Target, arsenate reductase: MITIYQYPKCSTCQRAMTELKQLVSDFEVIDVKANPPKAQDLKHWMETSGYTIKNFFNTSGNSYRDLGLKDKIDHLSLDEAAELLATDGMLIKRPILIKDGNVLQVGYRKPYQDLNLS

Starting nanobody, numbered sequentially along the chain: EVQLVESGGGVVQPGGSLRLSCAASGFDFSDYEMSWVRQAPGKGPEWVSSISEDGDATLYADSVKGRFTISRDNSKNTLYLQMNSLRPEDTALYYCARDDDVDGGDPGYVSSQGTLVTVSS

Computed backbone of the complex, before any changes:
């Protein structure tokens, strides 16, 4: 099961969605603002993906700036980060591509065609 | 005030090369993904390339893969586009864009006037 967490108004997400539709016939689409992932899932992803805690944060967003996270991010525990990300989906880096409950990519970092989607 | 200033455009023959620069000021450059976008005469904007905040992930439109290289120097607040093997269809106004993700707004991107690239035989 392929799942993509995205924000429909984000142009990067729109490009990612266009590519994903060309590669996979059936996948789940979740709007991170409307339906943020649960803290439990975020904790799992951060523990198992090889990405840093900071990689899961949208550092360019208003929510990140408004909370002053630039000065705090290096001091957050994994539990604190997961709880914070779950409270405001606009804090979450997107898109996030998930296969069978595991992260394939956080952000649109390389083409999905270069990932093992099968 | 957020400013993005492009330079390096010009007239070049097919097969030539140009290197574009984009000087950024008024914001914390290293917090933002950056993009190059181009607009050919009579056409809408076309995304060309994007680069992650730390510079370690890059993406390219199919039309430019293998010919263009995006890079950034966060210590100089500067974005670059190395354009090789230029073709007449690469003729466009090139502008850099800050990928900004504002809550509830349009896709968050701030751009400037651009620099003109003309590829003509």
């Amino acid at each position: 099961m392929i799942t993509i967490y995205q924000y429909p108004k984000c142009s990067t997400c729109q490009r990612a969605m266009t590519e994903l539709k060309q590669l996979v016939s059936d996948f789940e689409v979740i709007d991170v603002k409307a339906n943020p992932p649960k803290a439990q899932d975020l904790k799992h992803w951060m523990e198992t993906s090889g990405y840093t805690i900071k990689n899961f944060f949208n550092t360019s967003g208003n929510s990140y700036r408004d909370l002053g996270l630039k000065d705090k991010i290096d001091h957050l525990s994994l539990d604190e980060a997961a709880e914070l990300l779950a409270t405001d989906g606009m804090l979450i880096k997107r898109p996030i591509l998930i296969k069978d409950g595991n992260v394939l990519q956080v952000g649109y970092r390389k083409p999905y065609q270069d990932l093992n989607l099968s | 005030e957020v400013q993005l200033v492009e330079s390096g455009g010009g007239v070049v023959q097919p097969g030539g090369s140009l290197r574009l620069s984009c000087a950024a000021s008024g914001f914390d450059f290293s917090d933002y993904e950056m993009s190059w976008v181009r607009q050919a005469p009579g056409k809408g904007p076309e995304w060309v390339s994007s680069i992650s905040e730390d510079g370690d992930a890059t993406l390219y439109a199919d039309s430019v893969k293998g010919r263009f290289t995006i890079s950034r120097d966060n210590s100089k607040n500067t974005l670059y586009l190395q354009m090789n093997s230029l073709r007449p269809e690469d003729t466009a106004l090139y502008y850099c864009a800050r990928d900004d993700d504002v809550d509830g707004g349009d896709p968050g991107y701030v751009s400037s006037q651009g620099t003109l690239v003309t590829v003509s035989s």

All structures and binding outcomes below are computed rather than measured.

## Step 1: P107G

If P107G is introduced, binding is predicted to improve. Binder P107 only grazes target K9, and glycine makes no lasting contact, so the contacts do not explain the gain; a freer loop backbone may contribute. This variant becomes the current lead.

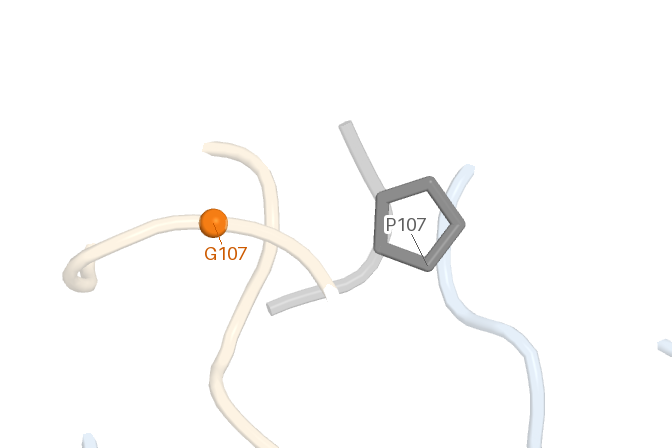
P107G, with the old binder overlaid on the new pose (old side chain gray, new orange; target residues, elsewhere blue, are too distant to appear). Only one of the repeated predictions is pictured each time, with dashes for its possible hydrogen bonds; only those that persist from model to model count as bonds in the text.

## Step 2: Y109G

Y109G is predicted to be roughly neutral for binding. Neither residue steadily touches the target, and the salt bridge from binder D103 to target K33 disappears at no evident cost. The current lead keeps Y109.

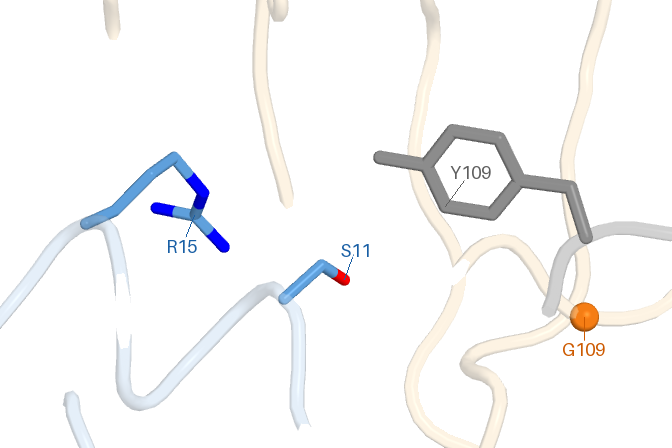
Y109G, with target S11 and R15.

## Step 3: S52T+E53D

Predicted affinity for the S52T+E53D variant goes down. Binder position 52 skims target R109 either way. At 53, aspartate keeps the hydrogen bond to target T59 but loses the salt bridge to K93, plausibly through shorter reach. Some packing elsewhere also disappears, and neither replacement is kept.

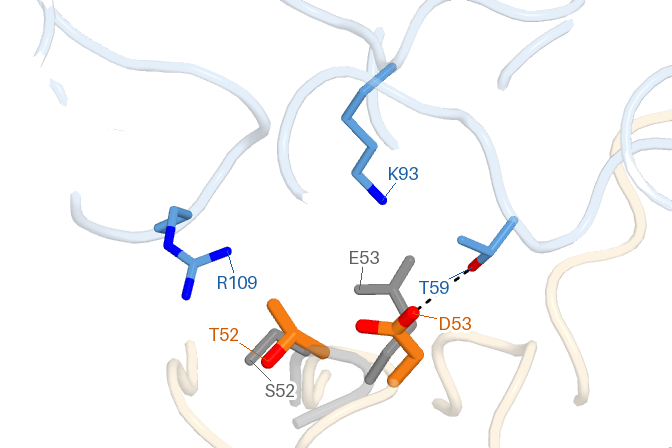
S52T+E53D, with target T59, K93 and R109.

## Step 4: D31L+V102G

In the model, D31L+V102G favors binding to the target. Leucine retains the contacts with target T59 but gives up a salt bridge to K70, while glycine gives up valine's packing against target K9. Although some other contacts lapse, binder D99 gains a salt bridge to target R15, and binder D100 gains backbone hydrogen bonding to target S11. Glycine may let this loop settle differently, but its effect is not isolated. Both replacements are carried forward.

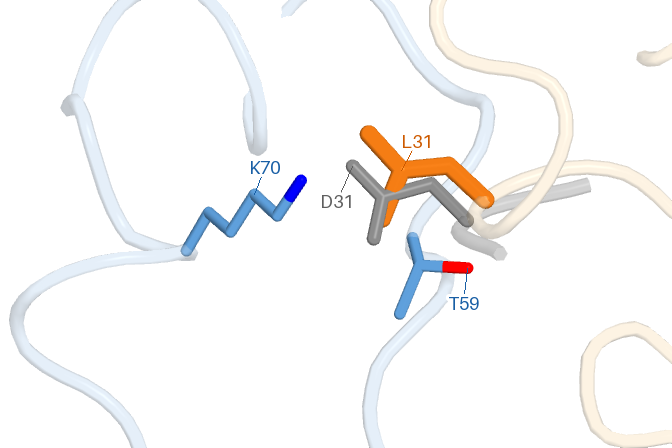
D31L, with target T59 and K70.

## Step 5: A57E+G104Q

What A57E+G104Q produces is much weaker predicted binding. In the current lead, A57 rests against target R109 and the G104 backbone hydrogen-bonds to target N62. The variant cannot be placed reliably, so crowding by the larger side chains is only a conjecture. The pair is dropped.

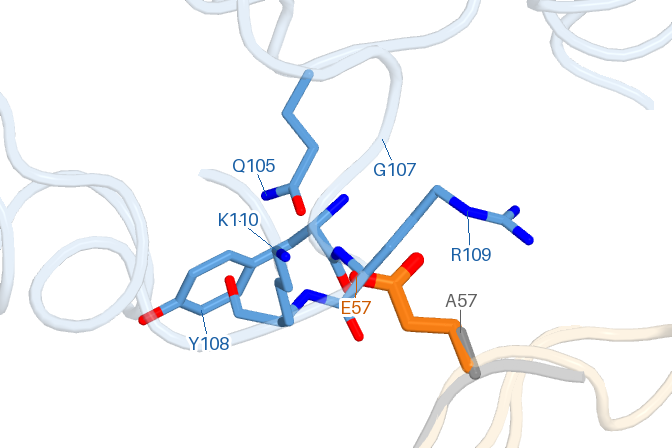
A57E overlaid on the earlier pose, with target Q105, G107, Y108, R109 and K110.

## Step 6: L31K+D101N

If L31K+D101N is introduced, the computed verdict is severe impairment. The binder adopts a different pose, with its K31 leaving target T59 and lying near the like-charged R65. Neutral asparagine at binder position 101 loses the salt bridge to target R94. Either charge change could be responsible, and neither is kept.

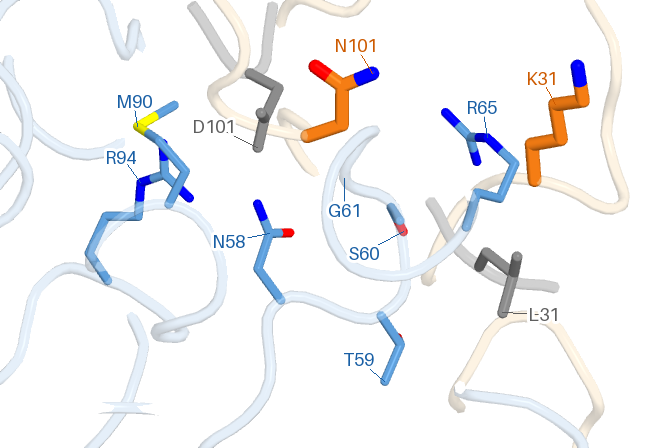
L31K+D101N, with target N58, T59, S60, R65 and R94.

## Step 7: A57R+D101Y

A57R+D101Y is predicted to be highly unfavorable for binding. The new arginine brings positive charge near target R109, while tyrosine trades the salt bridge to target R94 for packing around it. The pose shifts, and binder W47 and S50 lose target R15. The added packing apparently cannot offset poorer charge matching, and the current lead stands.

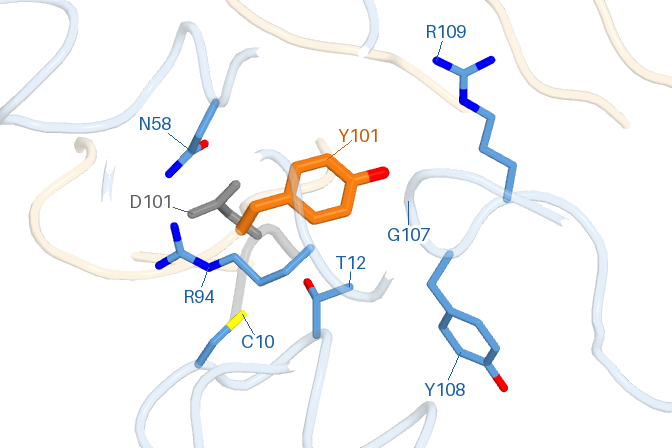
D101Y, with the old binder overlaid on the new pose, near target T12, N58, R94 and G107.

## Step 8: A57K+D101L

Predicted affinity for the A57K+D101L variant falls sharply. No reliable pose emerges to explain this. By inference, leucine cannot replace the side-chain bonds of binder D101 to target N58, S60 and R94, and lysine may repel target R109. Both replacements are discarded.

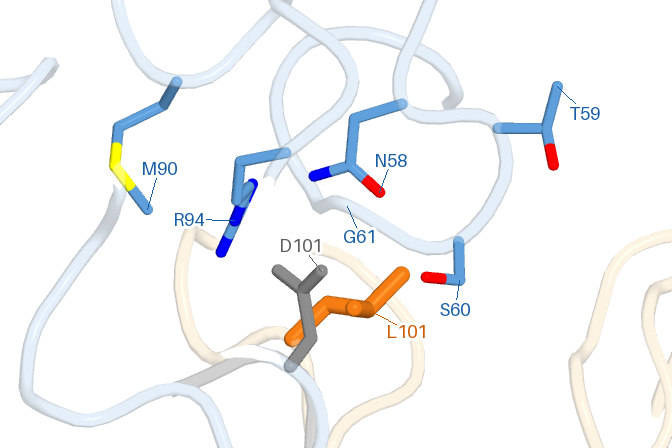
D101L overlaid on the earlier pose, with target N58, S60, M90 and R94.

## Step 9: S30D+A57G

Within the binding region, S30D+A57G is expected to favor binding. Aspartate turns a marginal contact with target K70 into a salt bridge. Glycine largely withdraws from target R109, whose salt bridge passes from binder D56 to D54, and binder L31 gains packing against target Y64. Added charge, reduced bulk or both may help. The pair joins the current lead.

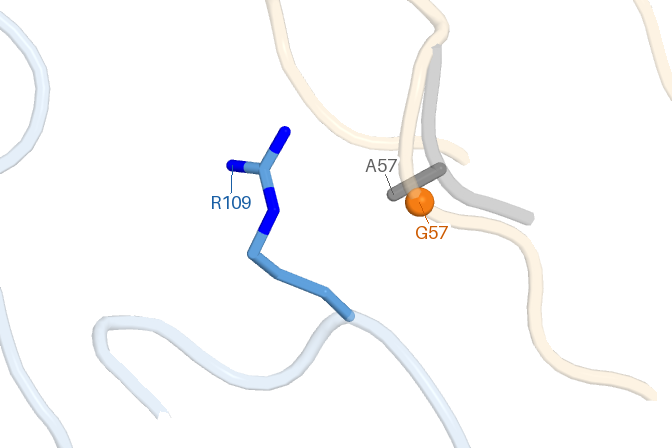
A57G, with target R109.

## Step 10: L31F

L31F produces essentially unaltered binding in the model. Phenylalanine keeps the contacts with target T59 and Y64 and also reaches K70. However, the backbone hydrogen bond to target S60 is lost, as is the packing of binder D28 against target K70. These changes may cancel, and L31 stays.

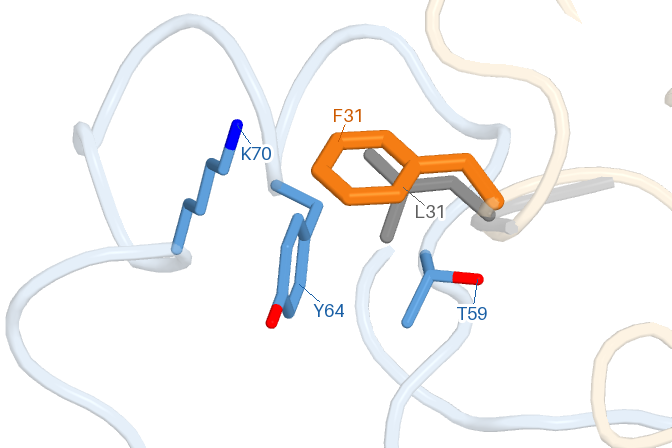
L31F, with target T59, Y64 and K70.

## Step 11: S35R+G104E

If S35R+G104E is introduced, binding is predicted to suffer. Glutamate forms a salt bridge to target K33 in place of glycine's backbone bond to target N62, but the new arginine sits near target R15, which serine only brushed. Repulsion there may underlie the shifted pose, which loses backbone pairing with target S11 and S60. Neither replacement is retained.

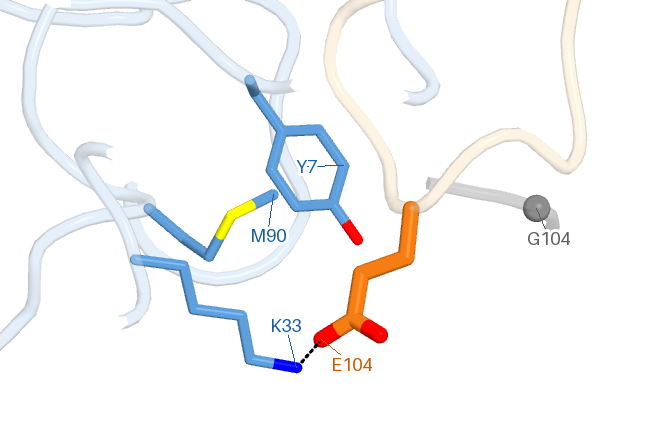
G104E, with the old binder overlaid on the new pose, near target Y7, K33 and M90.

## Step 12: D28T+G102I

D28T+G102I is computed to be unfavorable for binding. Threonine exchanges a salt bridge to target K70 for a hydrogen bond. Isoleucine leans against target N62, while binder D100 loses its backbone bonds to target S11. Those bonds appeared alongside G102, suggesting that they depend on glycine, although either replacement could explain the outcome. The current lead is unchanged.

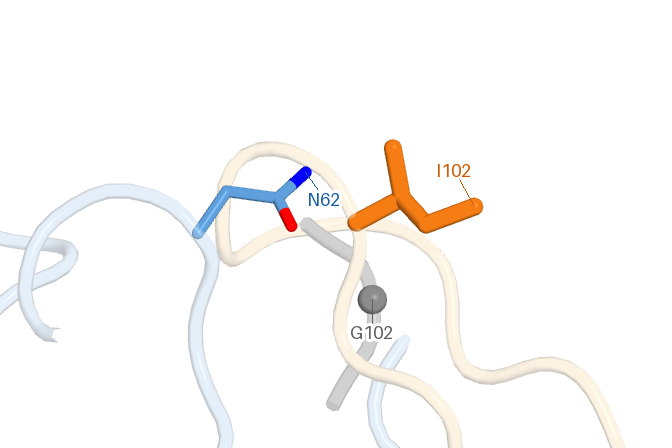
G102I, with the old binder overlaid on the new pose, near target N62.

## Step 13: L59K+D103Y

Predicted affinity for the L59K+D103Y variant drops steeply. Lysine still lies along target Y108 to K110 but loses P111 and approaches the positive target R15, from which binder W47 and S50 disengage. Tyrosine loses aspartate's hydrogen bonds to target N62 and its packing against M90. Both replacements plausibly contribute, and both are rejected.

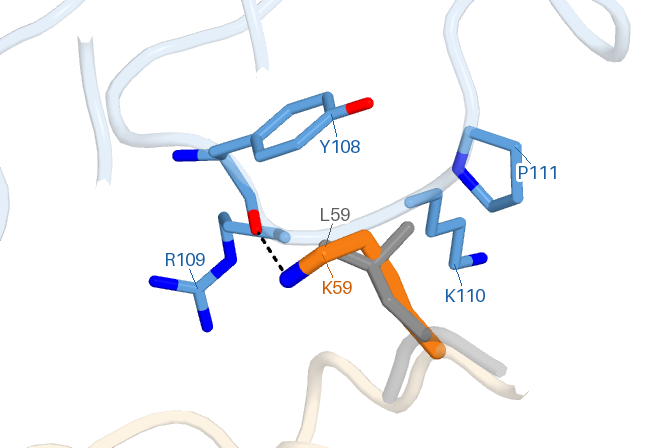
L59K, with target Y108, R109, K110 and P111.

## Step 14: L31E+E53D

In the model, L31E+E53D disfavors binding to the target. Glutamate at 31 keeps target T59 but loses Y64 and the backbone bond to S60. As in step 3, binder D53 hydrogen-bonds to target T59 and lacks the K93 salt bridge. This again suggests that length matters, though E53D is not tested alone. The pair is set aside.

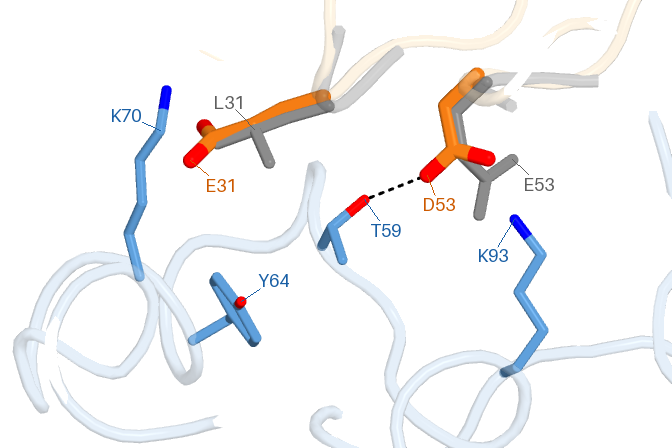
L31E+E53D, with target T59, Y64, K70 and K93.

## Step 15: G57W

What G57W produces is far weaker predicted binding. Tryptophan lies against target Y108 and R109, where glycine made little contact, but binder D28 loses target K70 and binder L31 loses target Y64. Bulk here may disturb the seating of the whole binder, consistent with the earlier variants carrying large residues at 57. G57 is retained.

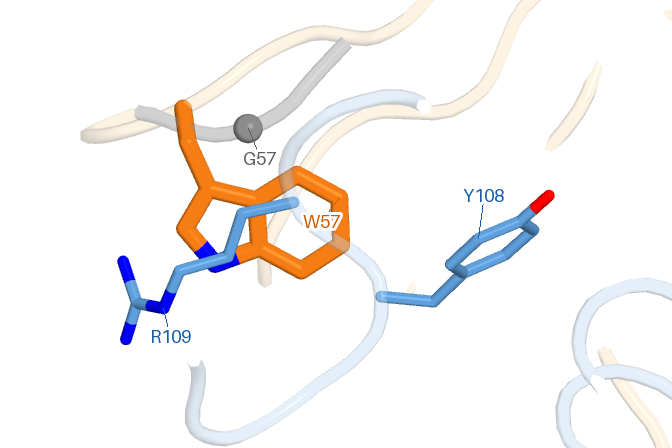
G57W, with target Y108 and R109.

## Step 16: E33D+L59V

If E33D+L59V is introduced, the predicted verdict is impairment. Aspartate keeps the salt bridge to target K93 but loses T12, while valine keeps target Y108 and K110 but loses R109 and P111. Both shorter side chains appear to lack reach, and neither is adopted.

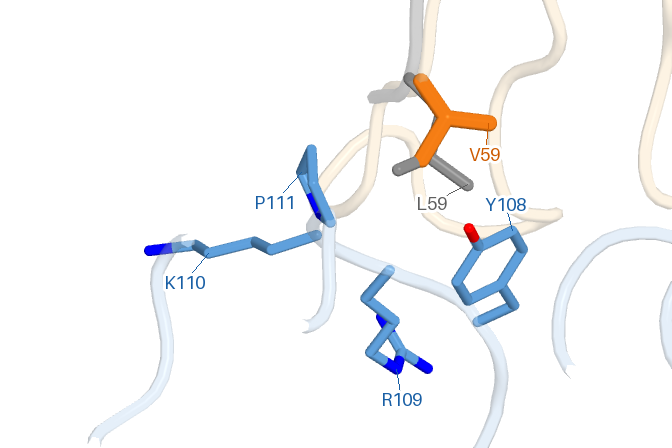
L59V, with target Y108, R109, K110 and P111.

## Final design and target preferences

The best design carries S30D+D31L+A57G+V102G+P107G. It is predicted to bind far better than the starting nanobody, with a confidently modelled interface.

Final sequence: EVQLVESGGGVVQPGGSLRLSCAASGFDFDLYEMSWVRQAPGKGPEWVSSISEDGDGTLYADSVKGRFTISRDNSKNTLYLQMNSLRPEDTALYYCARDDDGDGGDGGYVSSQGTLVTVSS

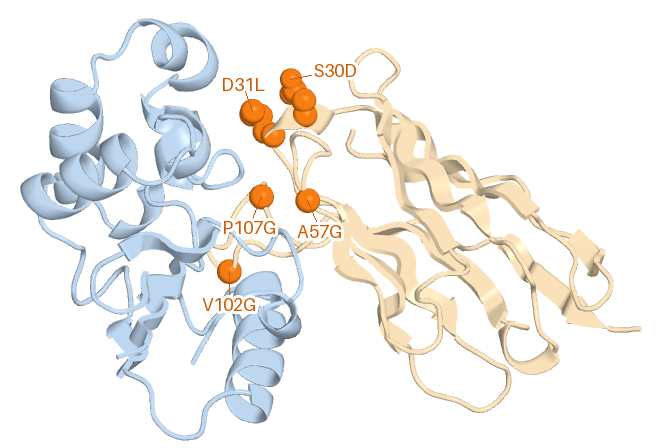
The final complex, with the target pale blue, the binder pale orange and side chains that differ from the start as orange spheres.

The predictions favor an acidic binder facing this target's basic residues. Binder D28 and D30 pair with target K70, binder E33 and E53 with target K93, and binder D54, D99 and D101 with target R109, R15 and R94, respectively. Glutamate's reach appears preferable at 33 and 53.

Hydrophobic packing comes from leucine or phenylalanine at binder position 31, against target T59 and Y64, and from leucine at 59, along target Y108 to P111. Binder W47 and S50 engage target R15, and binder D103 holds target N62 and M90. Glycine is favored over proline at binder position 107, and it appears to suit 57, 102 and 104.

The predictions argue against bulk at binder position 57, positive charge near target R15, R65 or R109, and removing the aspartate at binder position 101. Apart from P107G, L31F and G57W, the evidence for these side-chain preferences comes from paired replacements, so individual contributions remain inferred.